# A helical minibinder against an Aquimarina DNA repair protein

The starting design is a 68-residue minibinder that lays two helices against a mostly helical patch of its target, a DNA repair protein from Aquimarina. Nothing here is measured: the structures and all effects on binding are a model's predictions.

Target sequence: MLDKSTKRRTKQNALKLITHKAKQIRRKNEPWKQAISRASKLLKSKKSTLKGVAKKKKFKYPVSLEGTKGQFKPGIIPEIKISYVRGRRILGKVTSPDQVVSTIRKLFKKGAIEGWEHFFVLYLNNQNQIIGYNLHSKGGLTGTLVDARIIFSIALKSLATGIILSHNHPSGSTKPSNGDIQQTQKIKRIGEFHEIKILDHIIITKDNYYSFSEEGIL

Starting design: SEERLLELERALRVDERIRKQDKKQLRKLENMGDDSANNRELIEYFEGAIEMVSGEIAELKRLIAAEQ

Predicted starting complex, target first:
């Protein structure tokens, strides 16, 4: 059975939250309809589902050399191809942060979203369909968590034309740091030289998210 | 095997193309004469990307030699 009771309560709660937020943020002489629209936009940090697919590789790049000590066996080497990523296909275009957030939340182990920072990069084709993801870094504490060389190496080799950046704030704050903003701008500038678009940067917490694109700072 | 050797050689050609493209972009950035912090960040990125892919190329060449 579809859970009608939960759906109705969620919709009613969303309307109450929008109305409450609108009262809080309403500007002097702002029409009520406009305040409601802005409040709805601010609260629209909620769930959408996208499923990521990724090509698995057994071969590590020479720079890392991790796991290369075993005996090399003929015919086991995965080919590095300019091709699409195998796995489940995302049906349709990504059109909103909610779709991305729902997909990314599924990548966290239980409790991990509140435990430590994870930085994910989603790779998209020219139809804005997710073709794969990469857990770029985990457990970092400084502004050097992100290595653009690795991000764009993967994008170029996977034939991605767009990427979405995402990381969680274990604290529950969705506010981007100045470092988050500066790093996003750097990645965006590099992407222009590669003709790879940065479609969004999404900060995720347990209950909420912040989309750079939605908030107008991408 | 012959199939594995072809796979390594193809990966090498992909990396060599990426390095060539990155070197072209770096040369372009250096020739602009723009000393802004943003331009220095781009130069640093391309220098690092070239270093990284050059390491990958060296390793692929070693693996190709070992595959004989």
């Amino acid at each position: 059975m579809l859970d009608k009771s939960t759906k109705r309560r969620t919709k009613q709660n969303a309307l109450k939250l929008i109305t409450h937020k609108a009262k809080q943020i309403r500007r002097k002489n702002e029409p009520w309809k406009q305040a409601i629209s802005r409040a709805s936009k601010l609260l629209k940090s909620k769930k959408s589902t996208l499923k990521g697919v990724a090509k698995k590789k057994k071969f590590k790049y020479p720079v890392s050399l991790e796991g290369t000590k075993g005996q090399f066996k003929p015919g086991i080497i995965p080919e590095i191809k300019i091709s699409y990523v195998r796995g489940r296909r995302i049906l349709g275009k990504v059109t909103s942060p909610d779709q991305v957030v729902s997909t990314i939340r599924k990548l966290f182990k239980k409790g991990a979203i509140e435990g430590w920072e994870h930085f994910f990069v989603l790779y998209l084709n020219n139809q804005n369909q997710i073709i794969g993801y990469n857990l770029h870094s985990k457990g970092g504490l400084t502004g050097t968590l992100v290595d653009a060389r690795i991000i764009f190496s993967i994008a170029l080799k996977s034939l991605a034309t767009g990427i979405i950046l995402s990381h969680n704030h274990p604290s529950g704050s969705t506010k981007p740091s100045n470092g988050d903003i500066q790093q996003t701008q750097k990645i965006k500038r590099i992407g222009e030289f590669h003709e790879i678009k940065i479609l969004d940067h999404i900060i995720i917490t347990k209950d909420n998210y912040y989309s750079f694109s939605e908030e107008g700072i991408l | 095997s012959e199939e594995r050797l072809l796979e390594l050689e193809r990966a090498l050609r992909v990396d060599e193309r990426i390095r060539k493209q990155d070197k072209k972009q770096l040369r372009k950035l250096e020739n602009m004469g723009d000393d802004s912090a943003n331009n220095r960040e781009l130069i640093e990125y391309f220098e690092g990307a070239i270093e990284m892919v050059s390491g990958e190329i060296a390793e692929l060449k070693r693996l190709i030699a070992a595959e004989q």

The binder's second helix supplies most of the interface. Its Tyr45 nestles among target Ala148, Arg149, Phe152, Ile190 and His194, while its Leu42 and Phe46 lie against target Phe193. Binder Asn38 and Glu41 engage target Arg189, and binder Met52 rests on target Arg149 and Ile150. From the first helix, Ile18 meets target Leu156 and Lys157, and Leu29 reaches Phe193. Each helix also forms a salt bridge to Lys157, through binder Asp15 and Glu56.

Each trial makes a swap in the working design, the best so far, and is judged against it.

## 1. A37F

The A37F swap is predicted to be harmful and is dropped. Neither alanine nor phenylalanine holds a steady target contact at this second-helix position. Farther along, binder Met52 loses touch with target Ile150. The bulky ring may act indirectly, but the contacts establish no cause.

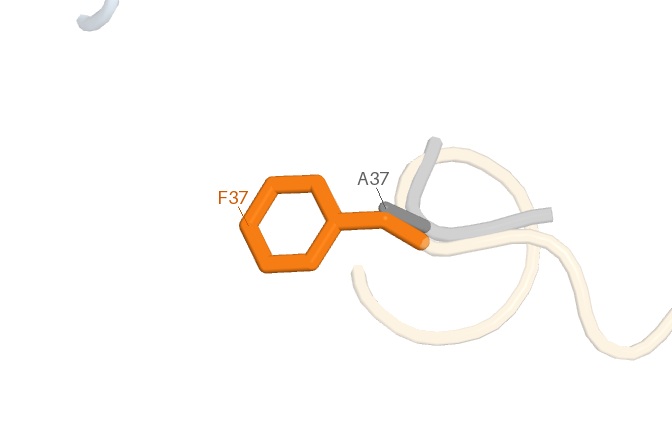
A37F, with the old side chain gray and the new one orange; target residues, blue in close-ups, are too distant to appear here. In every panel, a dashed line is a polar contact in that particular model; the text counts only contacts that most of the models share.

## 2. R4V

R4V is predicted to be harmless but brings no gain, so arginine stays. Near the start of the first helix, neither the long, charged side chain nor the short, branched one engages the target consistently. That may explain the tolerance, although the binder does shift.

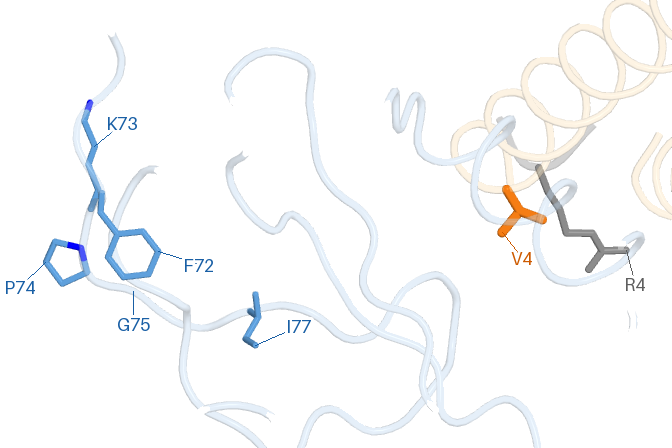
R4V, with target Phe72, Lys73, Pro74, Gly75 and Ile77.

## 3. L8M

Changing binder Leu8 to methionine is predicted to be helpful, and L8M enters the working design. Leucine has no lasting partner on the target, whereas methionine lies against target Ile77 in an adjusted pose. Its longer, more flexible side chain plausibly lets the first helix reach a hydrophobic surface that leucine misses.

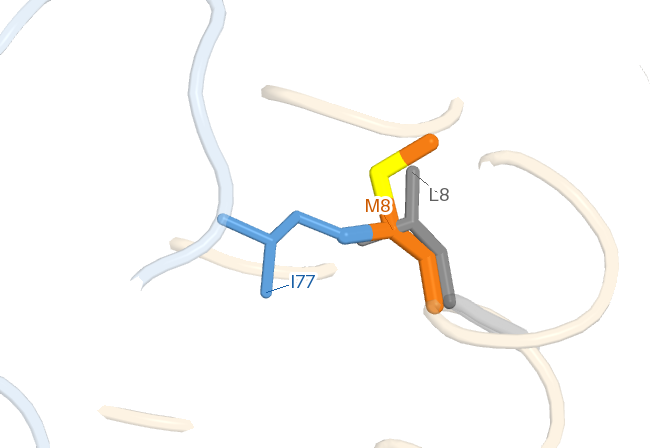
L8M beside target Ile77, with the old binder overlaid on the new pose.

## 4. N38D

On the second helix, N38D is predicted to be harmless, with no advantage, and is not adopted. Asparagine leans on target Arg189 and hydrogen-bonds to it. Aspartate keeps the packing and forms a salt bridge instead as the pose changes. These similarly sized polar groups seem interchangeable here, perhaps because the cost of drawing a charge out of water offsets the added attraction.

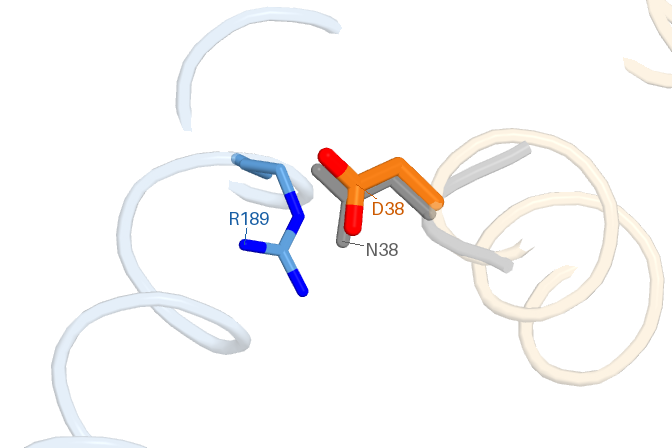
N38D next to target Arg189.

## 5. A49I

A49I is predicted to be very harmful, so the working design keeps alanine. Its methyl group only grazes target Arg149, while isoleucine presses against that residue and the binder moves. The likely difficulty is space: a β-branched side chain one turn from binder Tyr45 may prevent the second helix from seating as before. An added contact need not be a gain.

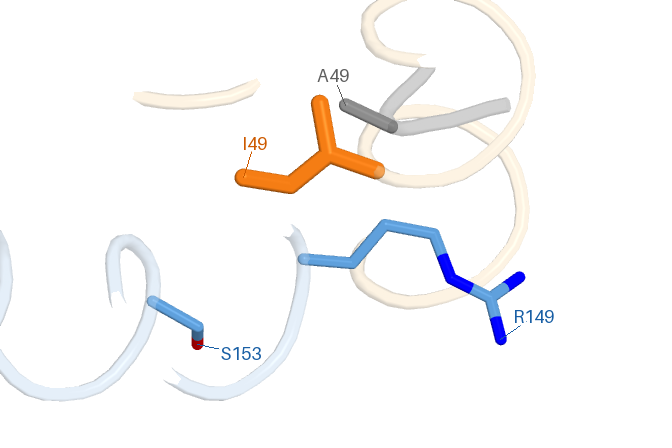
A49I, with target Arg149 and Ser153.

## 6. L63F

Late in the second helix, L63F is predicted to be essentially neutral, and leucine remains. Leucine brushes target Gly75 and Ile76; phenylalanine finds no regular partner in the shifted pose. So light a contact probably contributes little.

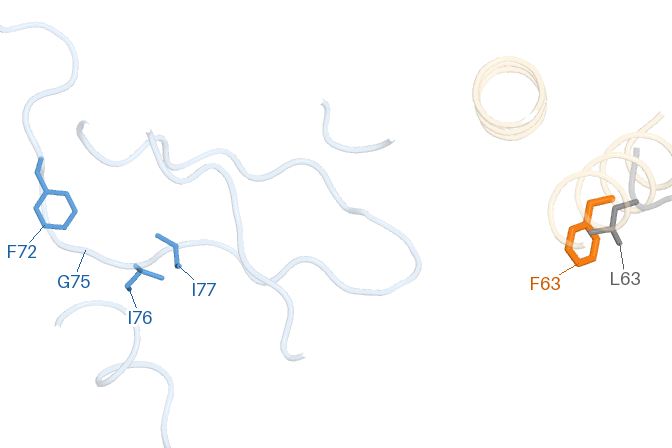
L63F, with target Phe72, Gly75, Ile76 and Ile77.

## 7. M52W

Tryptophan in place of binder Met52 is predicted to be strongly harmful and is rejected. In the working design, methionine lies along target Arg149. Tryptophan meets target Ile150 instead, with the binder repositioned. A flexible chain can follow the hydrocarbon stem of an arginine, and the broad, rigid indole may not fit the same space.

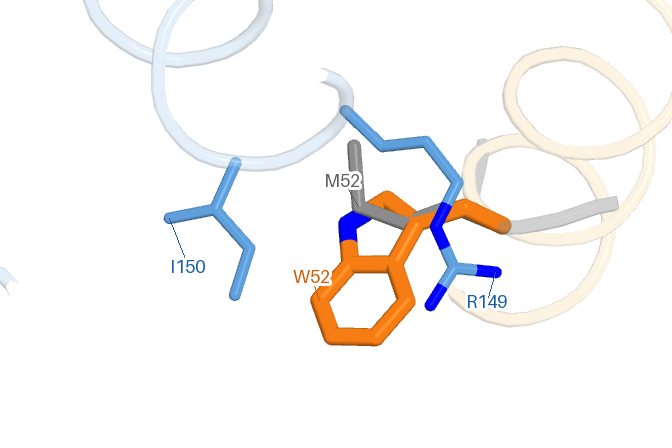
M52W with target Arg149 and Ile150, the old binder superimposed on the new pose.

## 8. N38W

N38W is predicted to be harmful, leaving the working design unchanged. Tryptophan still touches target Arg189 but lacks asparagine's hydrogen bond. The pose moves, and binder Glu41 no longer rests on target Lys186. Together with the tolerated aspartate, this suggests that position 38 suits a compact side chain offering an oxygen to the arginine.

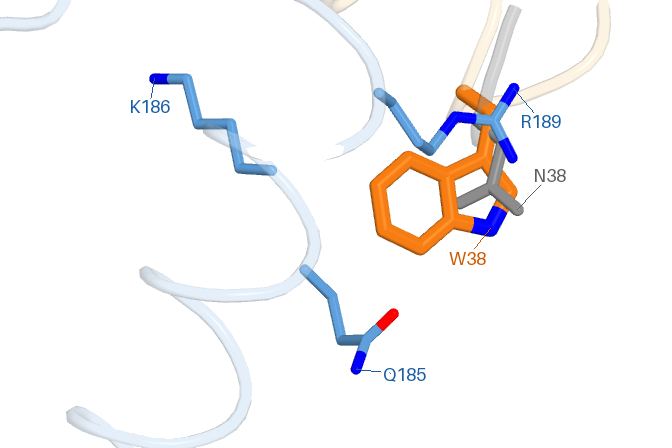
N38W, with target Gln185, Lys186 and Arg189.

## 9. E59K

The charge reversal E59K is predicted to be harmless, though no improvement, and is set aside. This second-helix glutamate sits against target Phe72, whereas lysine holds no contact once the binder shifts. Neither that packing nor the negative charge appears important.

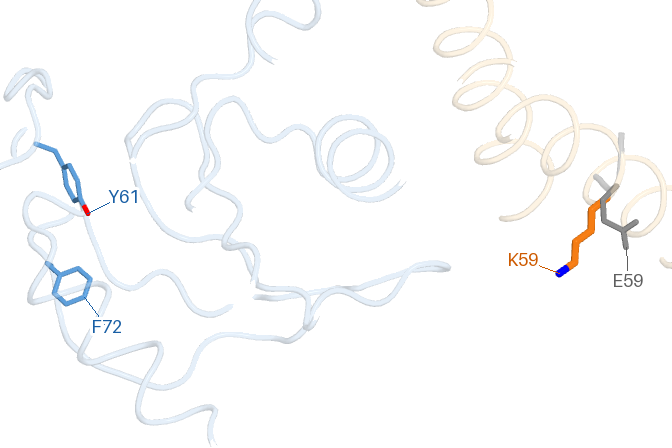
E59K, with target Tyr61 and Phe72.

## 10. E41Q

E41Q is predicted to be severely harmful, and glutamate is retained. Binder Glu41 lies against target Lys186 and forms a salt bridge with target Arg189. The glutamine variant cannot be placed reliably on the target, so its contacts are unknown. Because glutamine has nearly the same shape but no charge, the lost attraction to this basic patch is the likeliest cause.

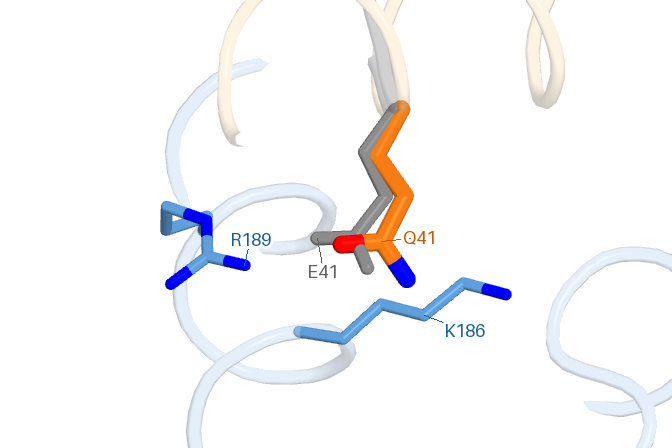
E41Q overlaid on the earlier design's pose, with target Lys186 and Arg189.

## 11. I18A

Trimming binder Ile18 to alanine is predicted to be very harmful, and the swap is discarded. Isoleucine makes a hydrophobic contact with target Leu156; with alanine, no dependable binding arrangement emerges. A methyl group is presumably too short to span the gap, depriving the first helix of an anchor.

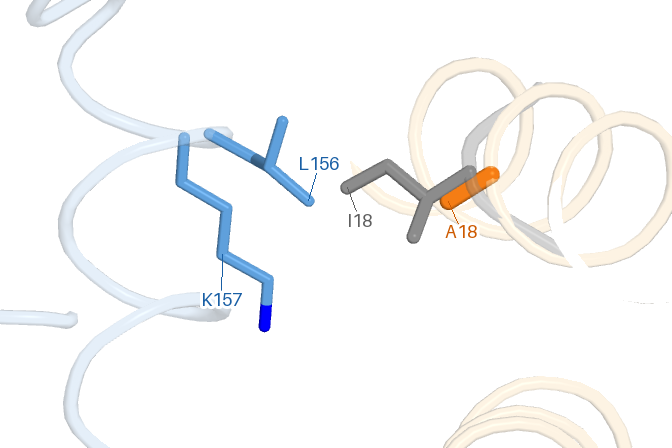
I18A placed on the earlier design's pose, with target Leu156 and Lys157.

## 12. Y45A

Y45A is predicted to be highly harmful, so tyrosine stays. Its ring fits among target Ala148, Arg149, Phe152, Ile190 and His194, and it hydrogen-bonds to that histidine. With alanine, the binder's placement becomes uncertain. The swap probably empties a central pocket, removing packing and a polar bond together.

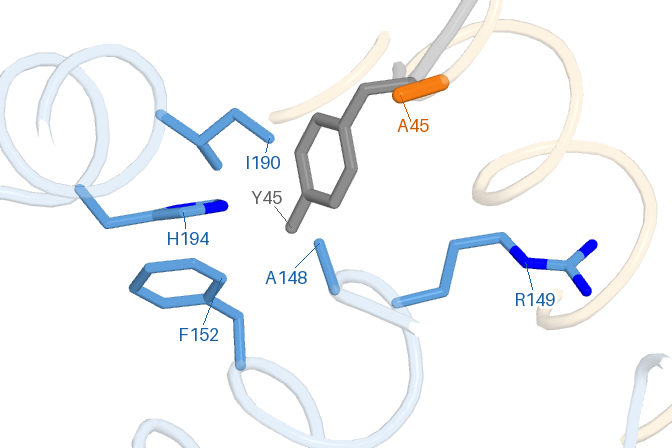
Y45A superimposed on the earlier design's pose, with target Ala148, Arg149, Phe152, Ile190 and His194.

## 13. E56V

Valine at binder position 56 is predicted to be very harmful and is not kept. Glutamate pairs with the positive charge of target Lys157, while valine has no stable contact and the binder is displaced. The missing salt bridge is a reasonable explanation, though valine's lower helix propensity could contribute.

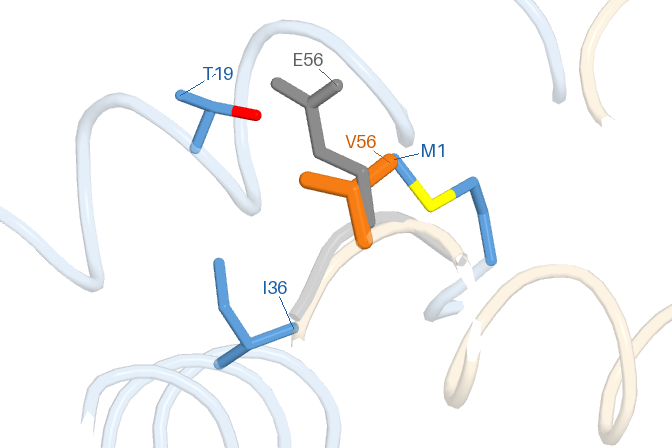
E56V with target Met1, Thr19 and Ile36, the old binder overlaid on the new pose.

## 14. Q25N

In the first helix, Q25N is predicted to be helpful, and it joins L8M in the working design. Glutamine touches target Phe193 and hydrogen-bonds to its backbone. Asparagine, one methylene shorter, keeps only the packing; the pose adjusts, and binder Glu41 leaves target Lys186. The shorter amide might let the helices settle more comfortably, but the contacts alone do not explain the gain.

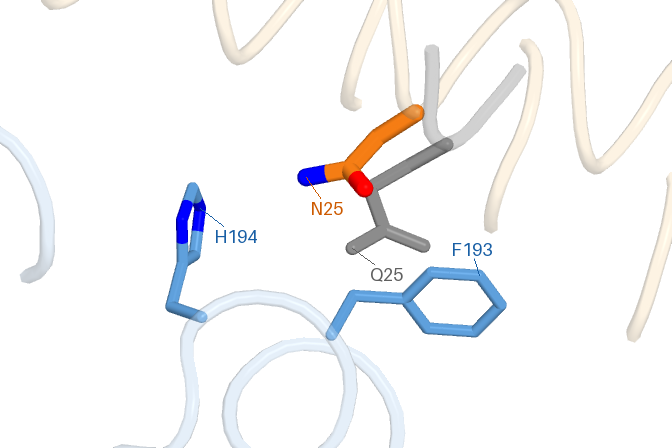
Q25N, with target Phe193 and His194.

## 15. Y45Q

The Y45Q swap is predicted to be severely harmful and is rejected. Tyrosine still occupies its pocket and bonds to target His194, whereas the glutamine variant yields no trustworthy pose. Glutamine can form hydrogen bonds yet fails as alanine does, suggesting that the site needs the ring's bulk and reach. Neither swap isolates the role of the hydroxyl.

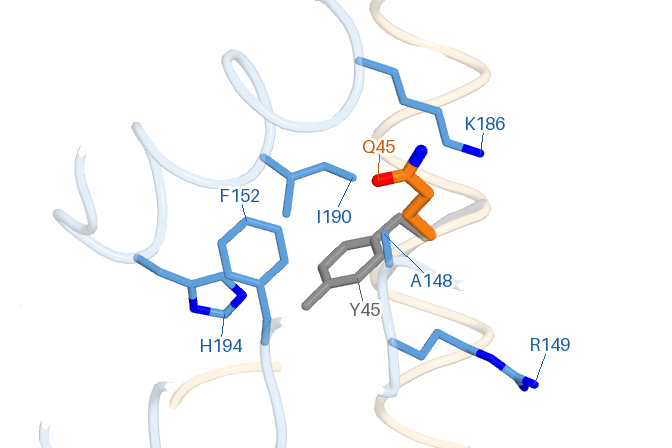
Y45Q set on the earlier design's pose, with target Ala148, Arg149, Phe152, Lys186, Ile190 and His194.

## The resulting design

The best design is L8M+Q25N. It is predicted to be far better than the start, and its interface is modelled with confidence.

Final sequence: SEERLLEMERALRVDERIRKQDKKNLRKLENMGDDSANNRELIEYFEGAIEMVSGEIAELKRLIAAEQ

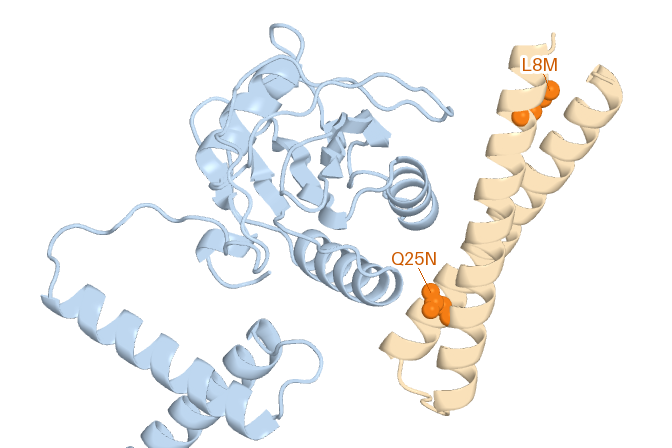
The whole final complex, with the target pale blue, the binder pale orange and the side chains changed by L8M+Q25N as orange spheres.

## What this target wants from a binder

The predictions favor a hydrophobic center flanked by acidic side chains. Binder position 45 calls for tyrosine in the pocket beside target Phe152 and His194, and position 18 for a substantial aliphatic group against target Leu156. Binder Leu29, Leu42 and Phe46 cover target Phe193, though no trial tests them.

On the flanks, the predictions favor glutamate at binder positions 41 and 56, facing target Arg189 and Lys157 respectively. The untested binder Asp15 also pairs with Lys157, and position 38 suits asparagine or aspartate. Methionine is preferred at binder position 8 and asparagine at 25. Both may work through the overall pose, since even the Met8 contact with target Ile77 is not among those seen in the final interface.

The changes to avoid, by these predictions, are adding bulk at binder positions 37, 38, 49 or 52, shrinking Ile18 or Tyr45, and removing the charge of Glu41 or Glu56. Positions 4, 59 and 63 tolerate the swaps tried but gain nothing from them.